Client: Which surface does the binder cover on this target, the tRNA-binding domain of the phenylalanine--tRNA ligase beta subunit from Oceanobacillus iheyensis?

The target sequence is: AEKNENIVVGYVETCEKHPDADKLNVTQVSVGEETLQIVCGAPNIAKGQKVAVAKPGAVLPGNMKIKKVKLRGVESNGMICSLQELGLEEKYIPTDIAEGIFVFPEDEDIEVGSKVD

The starting nanobody is: AVQLQASGGGFVQPGGSLRLSCAASGFRFSLATMGWFRQAPGKEREFVSAINRSGSSTYYADSVKGRFTISRDNSKNTVYLQMNSLRAEDTATYYCAAGFHSYNPDDDSEGYNYWGQGTQVTVSS

The predicted pose of the binder on its target:
Amino acid sequence: AEKNENIVVGYVETCEKHPDADKLNVTQVSVGEETLQIVCGAPNIAKGQKVAVAKPGAVLPGNMKIKKVKLRGVESNGMICSLQELGLEEKYIPTDIAEGIFVFPEDEDIEVGSKVD
Amino acid sequence: AVQLQASGGGFVQPGGSLRLSCAASGFRFSLATMGWFRQAPGKEREFVSAINRSGSSTYYADSVKGRFTISRDNSKNTVYLQMNSLRAEDTATYYCAAGFHSYNPDDDSEGYNYWGQGTQVTVSS
């Protein structure tokens, strides 16, 4: 079984509205030596966040295999993950952070590109 | 292994009804947007309906609005398509699909990651 080796800390360098979809944003996310374009529909996505990024090829808990896709004509090279997608059960997630992507606390010294456990 | 097992198709007269089911396994169903697509012989696959993770938002192709209803039961890992007032032009293989890359995918087949084998619906007198 595959692991979460392709899930890394990313930094959202830009976040712009998708040209053809009201609820999508096109992001450029640094994962260290490369930057990935990722289309994200989460309500809380914003520039400047440190996030959990599943690169193409990642297998998330529940056998969710991530691949490159196009969303309304714009290529997405990975996924920015919620806590649920990282494997945390909904009953253990406070309701005020249960919606949307997981954002690492700003005061954490977390290295962009490091693996997410 | 991921499976999307569609069922409930069959032969029905015009004006009739069918209920399609798509049972999912091998992935986290509650985190997926689900869609139905169809393909008639010699035609391109076309969008029918989609439903978001919670079931709070639904989308329909214009050709089926008012006649088809999509729903889901996350406790049973199943998405449904209730098809009423069926017409000959609804004859097609109906496919269910699951997507993980957007909270609100709609008619864009490229946003769906997994696809079922389909179930045949034939509407004829």

Consultant: The surface in question is a patch of strands and loops with some helical residues. Every structure here is a computed model, and every binding outcome is a prediction from those models, not a measurement. Numbering runs sequentially along each chain, without an antibody scheme. Each round is compared with the working design, the best so far.

Client: How would D108P, in CDR3, change the interaction with the target?

Consultant: It is predicted to weaken it. The binder has no reliable placement with either Asp108 or Pro108, so contacts cannot explain why. The starting sequence remains the working design.

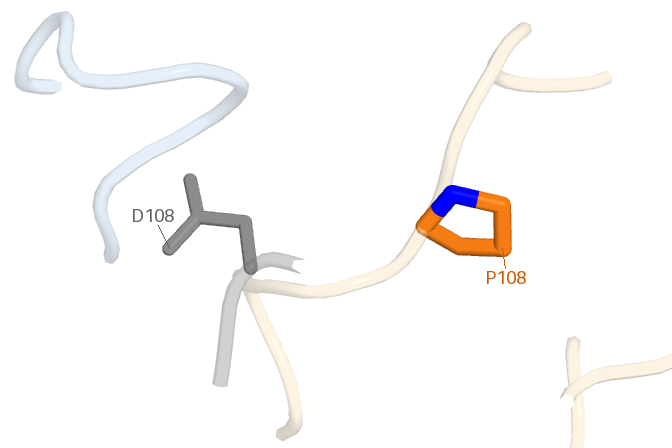
D108P, with the old binder laid onto the new pose, shows the old side chain in gray and the new in orange; target residues, otherwise blue, are too distant to draw. Each close-up shows one of several predicted models, with close polar atoms joined by dashes; the text goes by what most predictions agree on, which may be fewer bonds.

Client: What happens to binding when the binder carries N113S?

Consultant: Predicted binding improves greatly, and the change is kept. The previously unsettled binder now takes a defined position, with its CDR3 Ser113 resting against target Lys65 and hydrogen-bonding to that residue's backbone. A short polar side chain plausibly suits this exposed stretch of strand.

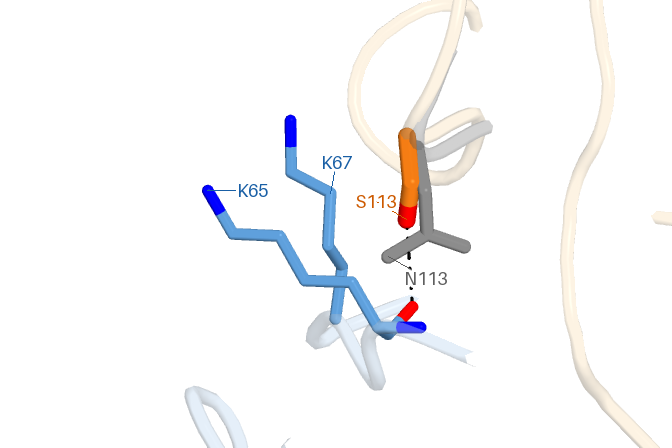
N113S beside target Lys65 and Lys67, with the old binder laid onto the new pose.

Client: Do L31Q, P105D and Y114R bring about stronger binding than the working design's?

Consultant: No, modelled binding weakens sharply, so they are dropped. Beforehand, binder Leu31 lies against target Met64 and Glu85, binder Pro105 grazes target Leu71, and binder Tyr114 hydrogen-bonds to the target's Asn63 backbone. Afterward, no dependable pose remains. Losing hydrophobic cover for the methionine may contribute, but no change is isolated.

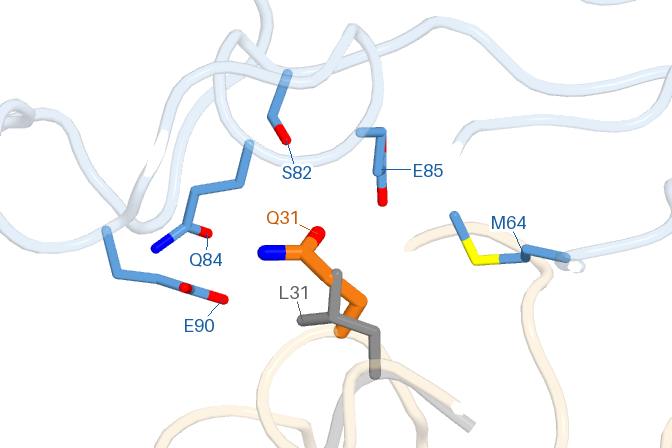
L31Q near target Met64, Gln84 and Glu85.

Client: In your view, do R28T and F100R make the binder stick better?

Consultant: No, they make predicted binding much worse and are discarded. Binder Thr28 keeps the arginine's backbone bond to target Gly62, but loses its packing on target Gly62 and Met64 and its bond to the Gln84 backbone. Binder Phe100 sits against target Met64 and Lys65, whereas Arg100 reaches target Gly78 and Met79 as the pose shifts. A new salt bridge from binder Asp107 to target Arg72 apparently cannot compensate.

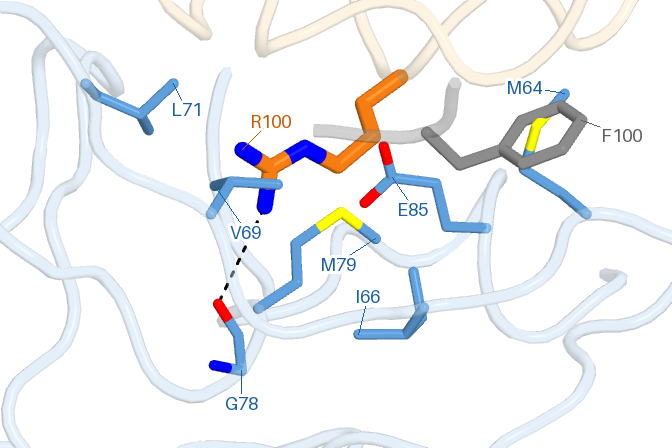
F100R among target Met64, Ile66, Gly78 and Met79.

Client: Rate F27I, S102G and D106S as changes to binding.

Consultant: Neutral, by prediction, so the working design stands. Binder Ile27 only brushes target Asn63, where phenylalanine nestles, and binder position 102 stays marginal. Binder Ser106 turns a glancing contact into a hydrogen bond with the target's Lys70 backbone, while binder Val2 and Tyr114 close in on target Asn63. Gains and losses seem to cancel.

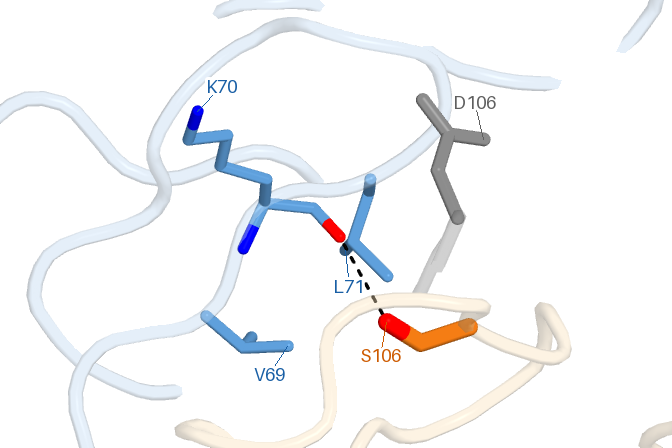
D106S beside target Val69, Lys70 and Leu71, with the old binder laid onto the new pose.

Client: How would F100L, G111Y and Y114A change the interaction?

Consultant: They are expected to weaken it severely, and none is kept. The binder loses its defined placement, including Phe100's contact with target Met64 and Lys65 and Tyr114's bond to target Asn63. Tyrosine might crowd the spot where binder Gly111 skims target Lys67 through Val69, though any of these changes could be responsible.

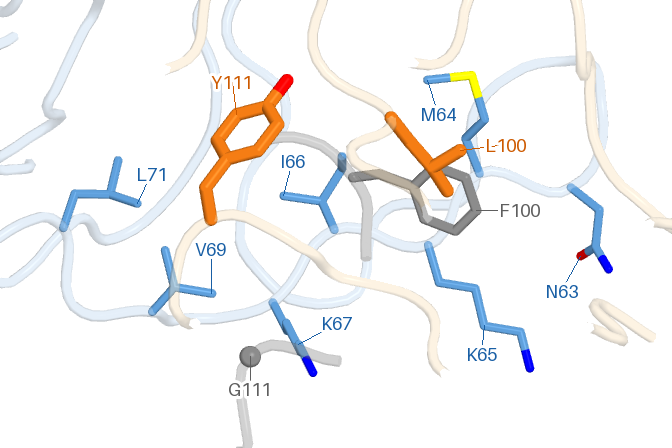
F100L and G111Y near target Met64, Lys65, Lys67 and Val69.

Client: What happens to binding with R53Y, S102I and S113D?

Consultant: Computed binding deteriorates badly, so the working design stays. Tyrosine cannot reproduce the salt bridge from binder Arg53 to target Glu85. Binder Ser102, lightly touching target Val39, and binder Ser113, bonded to target Lys65, are also replaced. Without a trustworthy new pose, the cause remains open.

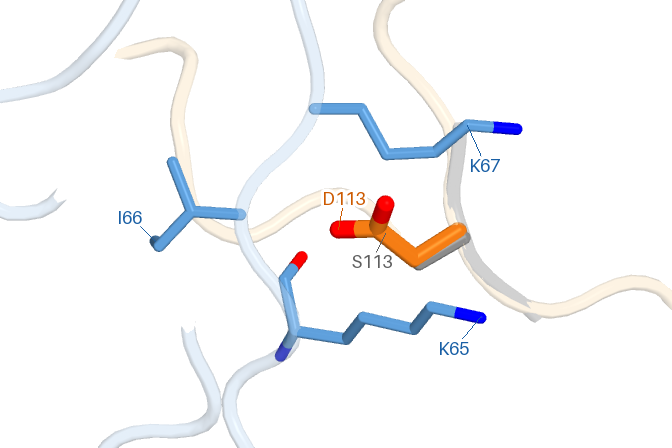
S113D beside target Lys65, Ile66 and Lys67, with the variant laid onto the earlier design's pose.

Client: Does S113D paired with F100P bring about stronger binding?

Consultant: No, predicted binding roughly matches the working design, which is retained. Binder Pro100 meets target Met64 and Ile66, where phenylalanine meets Met64 and Lys65. Binder Asp113 preserves the bond to the target's Lys65 backbone and adds a salt bridge to target Lys67, so aspartate can fit here. Lost backbone bonds from CDR1 to target Gly62 and Asn63 may offset the gains.

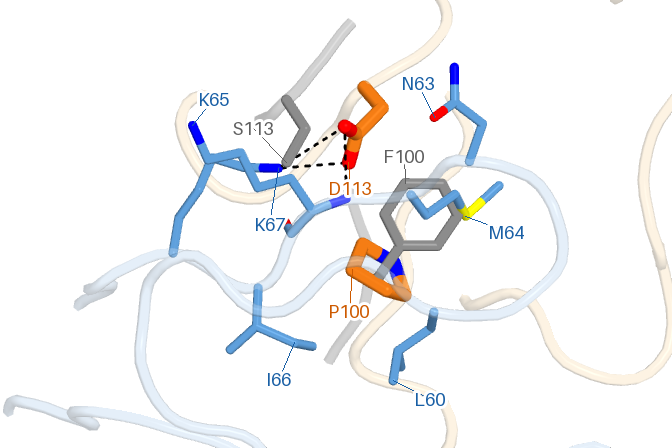
F100P and S113D near target Met64, Lys65, Ile66 and Lys67.

Client: Do F27L and Y103F make the binder stick better?

Consultant: No, modelled binding is far worse, and both are dropped. Binder Phe103 extends the tyrosine's contact with target Gly41 to Ala42, Gly100 and Ile101. However, binder Leu27 gives up packing against target Asn63, and binder Arg28 loses its backbone bond to target Gly62 and its packing on Met64. Loosening CDR1 may outweigh the added contact.

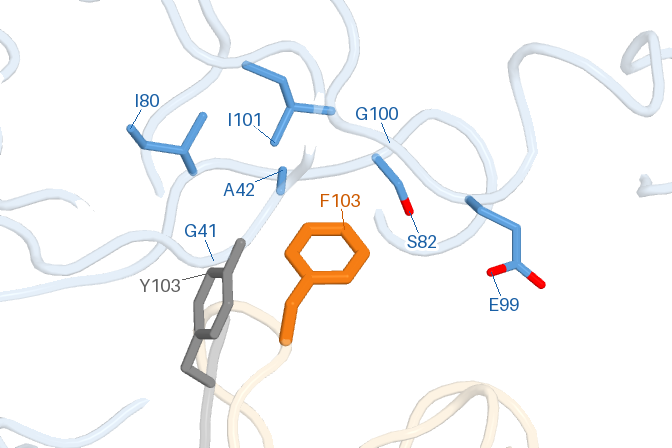
Y103F near target Gly41, Ala42, Gly100 and Ile101, with the old binder laid onto the new pose.

Client: Rate F100P combined with Y103G.

Consultant: Harmful, the prediction says, so the pair is set aside. Binder Pro100 again trades target Lys65 for Ile66, but binder Gly103 has no ring to lay against target Gly41 and makes no lasting contact. Binder Phe27 and Tyr114 replace Arg28 and Leu31 on target Met64. Since proline is tolerated alongside S113D, the missing ring is the likelier cause.

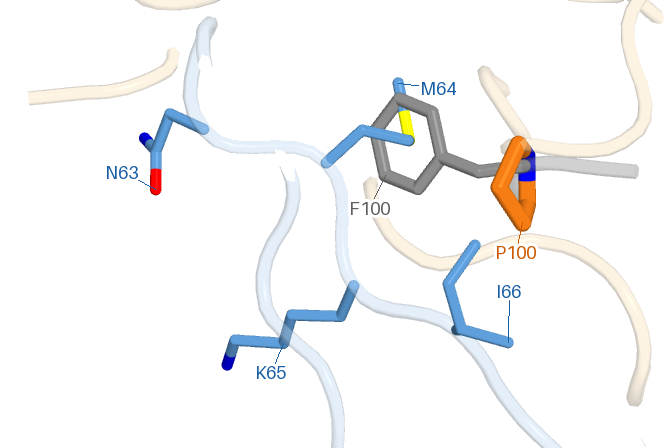
F100P beside target Asn63, Met64, Lys65 and Ile66.

Client: How would S102Q and Y103H change the interaction?

Consultant: They likely wouldn't change it in the model, and neither is adopted. Binder His103 keeps a flat ring against target Gly41. Where serine merely grazes target Val39, binder Gln102 reaches target Met79 and hydrogen-bonds to Glu85 and the Ile80 backbone. These richer contacts don't explain the level result.

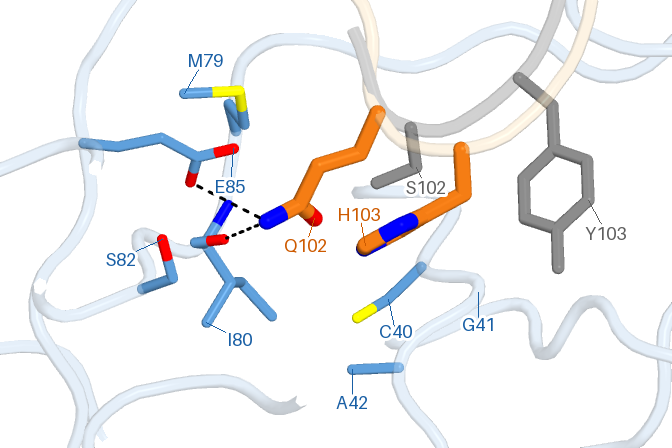
Y103H and S102Q near target Gly41, Met79, Ile80 and Glu85.

Client: What happens when the binder carries G26Q, L31K and Y103D?

Consultant: Predicted binding falls steeply, so all are discarded. Binder Gln26 retains the backbone bond to target Asn63. Binder Lys31 keeps leucine's contact with target Met64 but loses Glu85, despite their opposite charges. Binder Asp103 comes away from target Gly41, again suggesting that this spot prefers a ring.

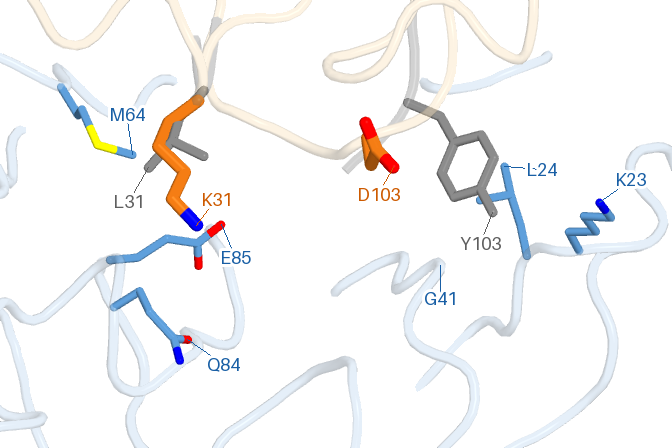
L31K and Y103D with target Gly41, Met64, Gln84 and Glu85.

Client: Do N104I and E110G bring about stronger binding?

Consultant: Yes, stronger binding is predicted, and both join the working design. Binder Ile104 just reaches target Leu71, whereas asparagine has no stable partner. Binder Gly110 loses glutamate's backbone bond to target Lys67, but binder His101 now bonds to that lysine's backbone. Binder Asp106 also takes over from Asp108 in bonding to the target's Lys70 backbone. Added hydrophobicity and flexibility may let CDR3 settle better, though neither change can be credited alone.

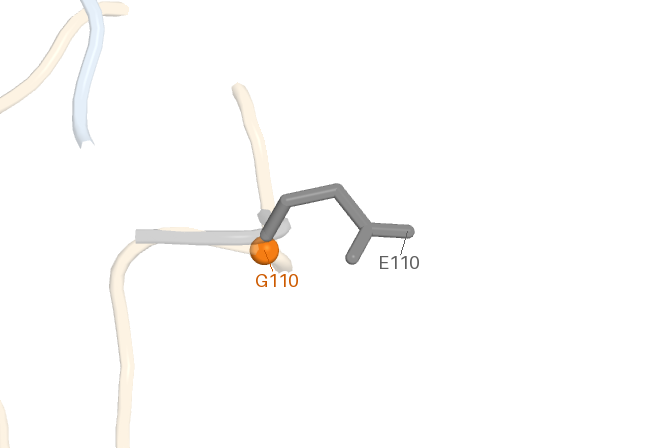
E110G, with no target residue close enough to draw.

Client: Do F100P, G111A and Y114H make the binder stick better?

Consultant: Yes, they improve computed binding and are carried forward together. The pose shifts, with binder Pro100 against target Met64 and Ile66 instead of Met64 and Lys65. Binder Ala111 stays peripheral, like the glycine. Binder His114 keeps tyrosine's bond to the target's Asn63 backbone, adds one to Gly62, and leans on Met64. Binder Phe27 moves from target Asn63 to Met64, and binder His101 gains target Leu71. Better cover of this hydrophobic patch may outweigh the backbone bonds that CDR1 loses.

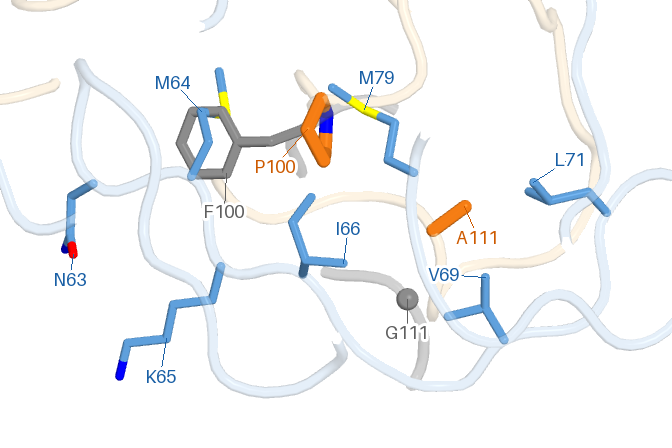
F100P and G111A near target Met64, Ile66, Val69 and Leu71.

Client: Rate A98M with S113M.

Consultant: Very harmful, by prediction, so neither is kept. Binder Ala98 grazes target Met64 and binder Ser113 sits against it. With methionines at both positions, no convincing pose emerges, perhaps because there is too little room for long side chains.

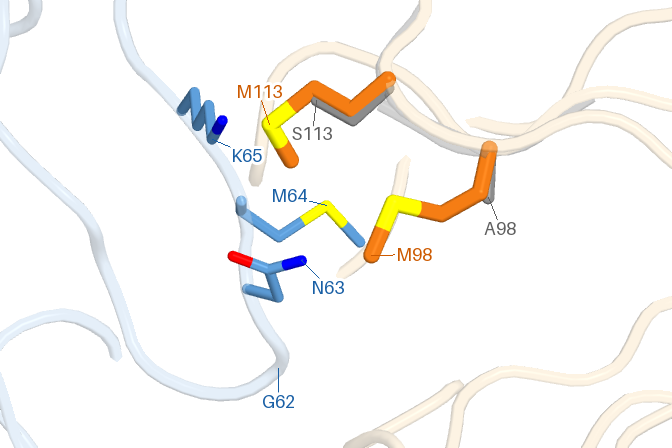
S113M and A98M near target Asn63, Met64 and Lys65, with the variant laid onto the earlier design's pose.

Client: How would H114N change the interaction?

Consultant: It is expected to make little difference, so histidine stays. Binder Asn114 loses the ring's packing on target Asn63 and Met64, yet still hydrogen-bonds to Gly62 and Asn63. Binder Ser113 regains its bond to the target's Lys65 backbone, which may help compensate.

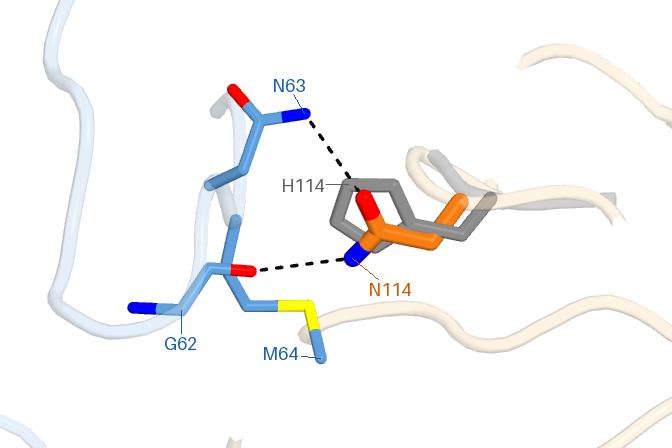
H114N beside target Gly62, Asn63 and Met64.

Client: What happens to binding with F27N and D108Y?

Consultant: Modelled binding deteriorates, and the pair is dropped. Binder Asn27 exchanges phenylalanine's packing on target Met64 for a bond to the target's Gly62 backbone, while binder position 108 only skims target Lys70 either way. Binder Ser113 also leaves target Met64, so uncovering that methionine may cost more than new hydrogen bonds return.

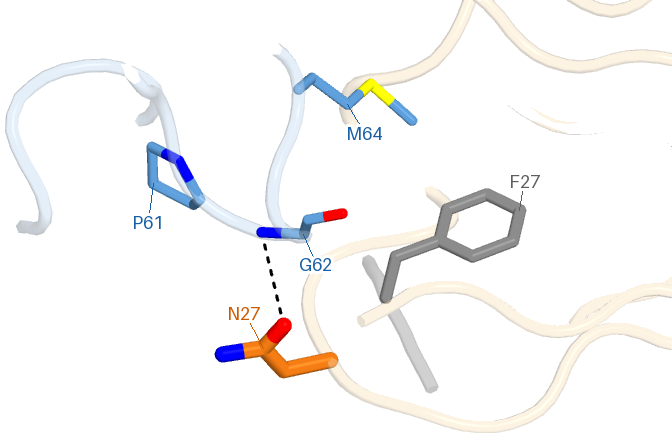
F27N beside target Pro61, Gly62 and Met64.

Client: Which design comes out best overall?

Consultant: The one carrying F100P, N104I, E110G, G111A, N113S and Y114H. It is predicted to bind far better than the start, with a confidently modelled interface.

Its sequence is: AVQLQASGGGFVQPGGSLRLSCAASGFRFSLATMGWFRQAPGKEREFVSAINRSGSSTYYADSVKGRFTISRDNSKNTVYLQMNSLRAEDTATYYCAAGPHSYIPDDDSGAYSHWGQGTQVTVSS

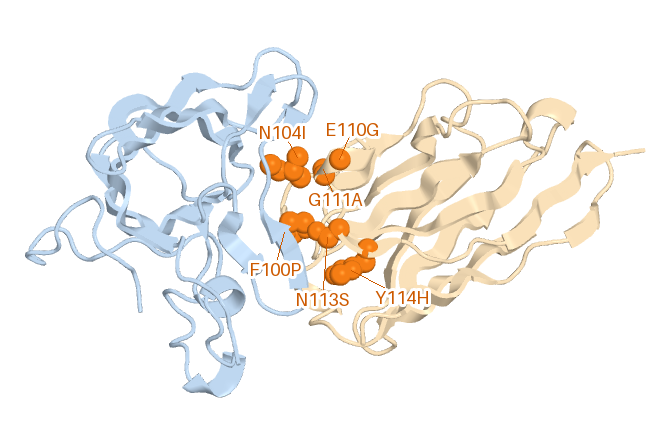
The whole final complex, with the target pale blue, the binder pale orange and side chains that differ from the start as orange spheres.

Client: What does this target want from a binder?

Consultant: The predictions favor covering its hydrophobic strand residues. Binder Phe27, Pro100, Ser113 and His114 surround target Met64, and the proline also meets target Ile66, although it accompanies a gain only alongside G111A and Y114H. Binder His101 covers target Leu71 and Met79, while nonpolar binder Ile104 ends up among target Leu24, Val39 and Leu71.

They also favor hydrogen bonds to exposed target backbone. That suggests a short polar residue at binder position 113, where serine gives the only isolated gain, a hydrogen-bonding histidine or asparagine at 114, and a polar ring at 103, lying over target Gly41. At the acidic edge, binder Leu31 rests on target Gln84 and Glu85, binder Ser102 bonds to that glutamate, and binder Arg28 pairs with target Glu90.

The predictions disfavor paired bulky changes at binder positions 98 and 113, glycine or aspartate at 103, polar replacements at 31, and arginine or leucine at 100. Those warnings come from combined changes, so each is an inference about the individual position.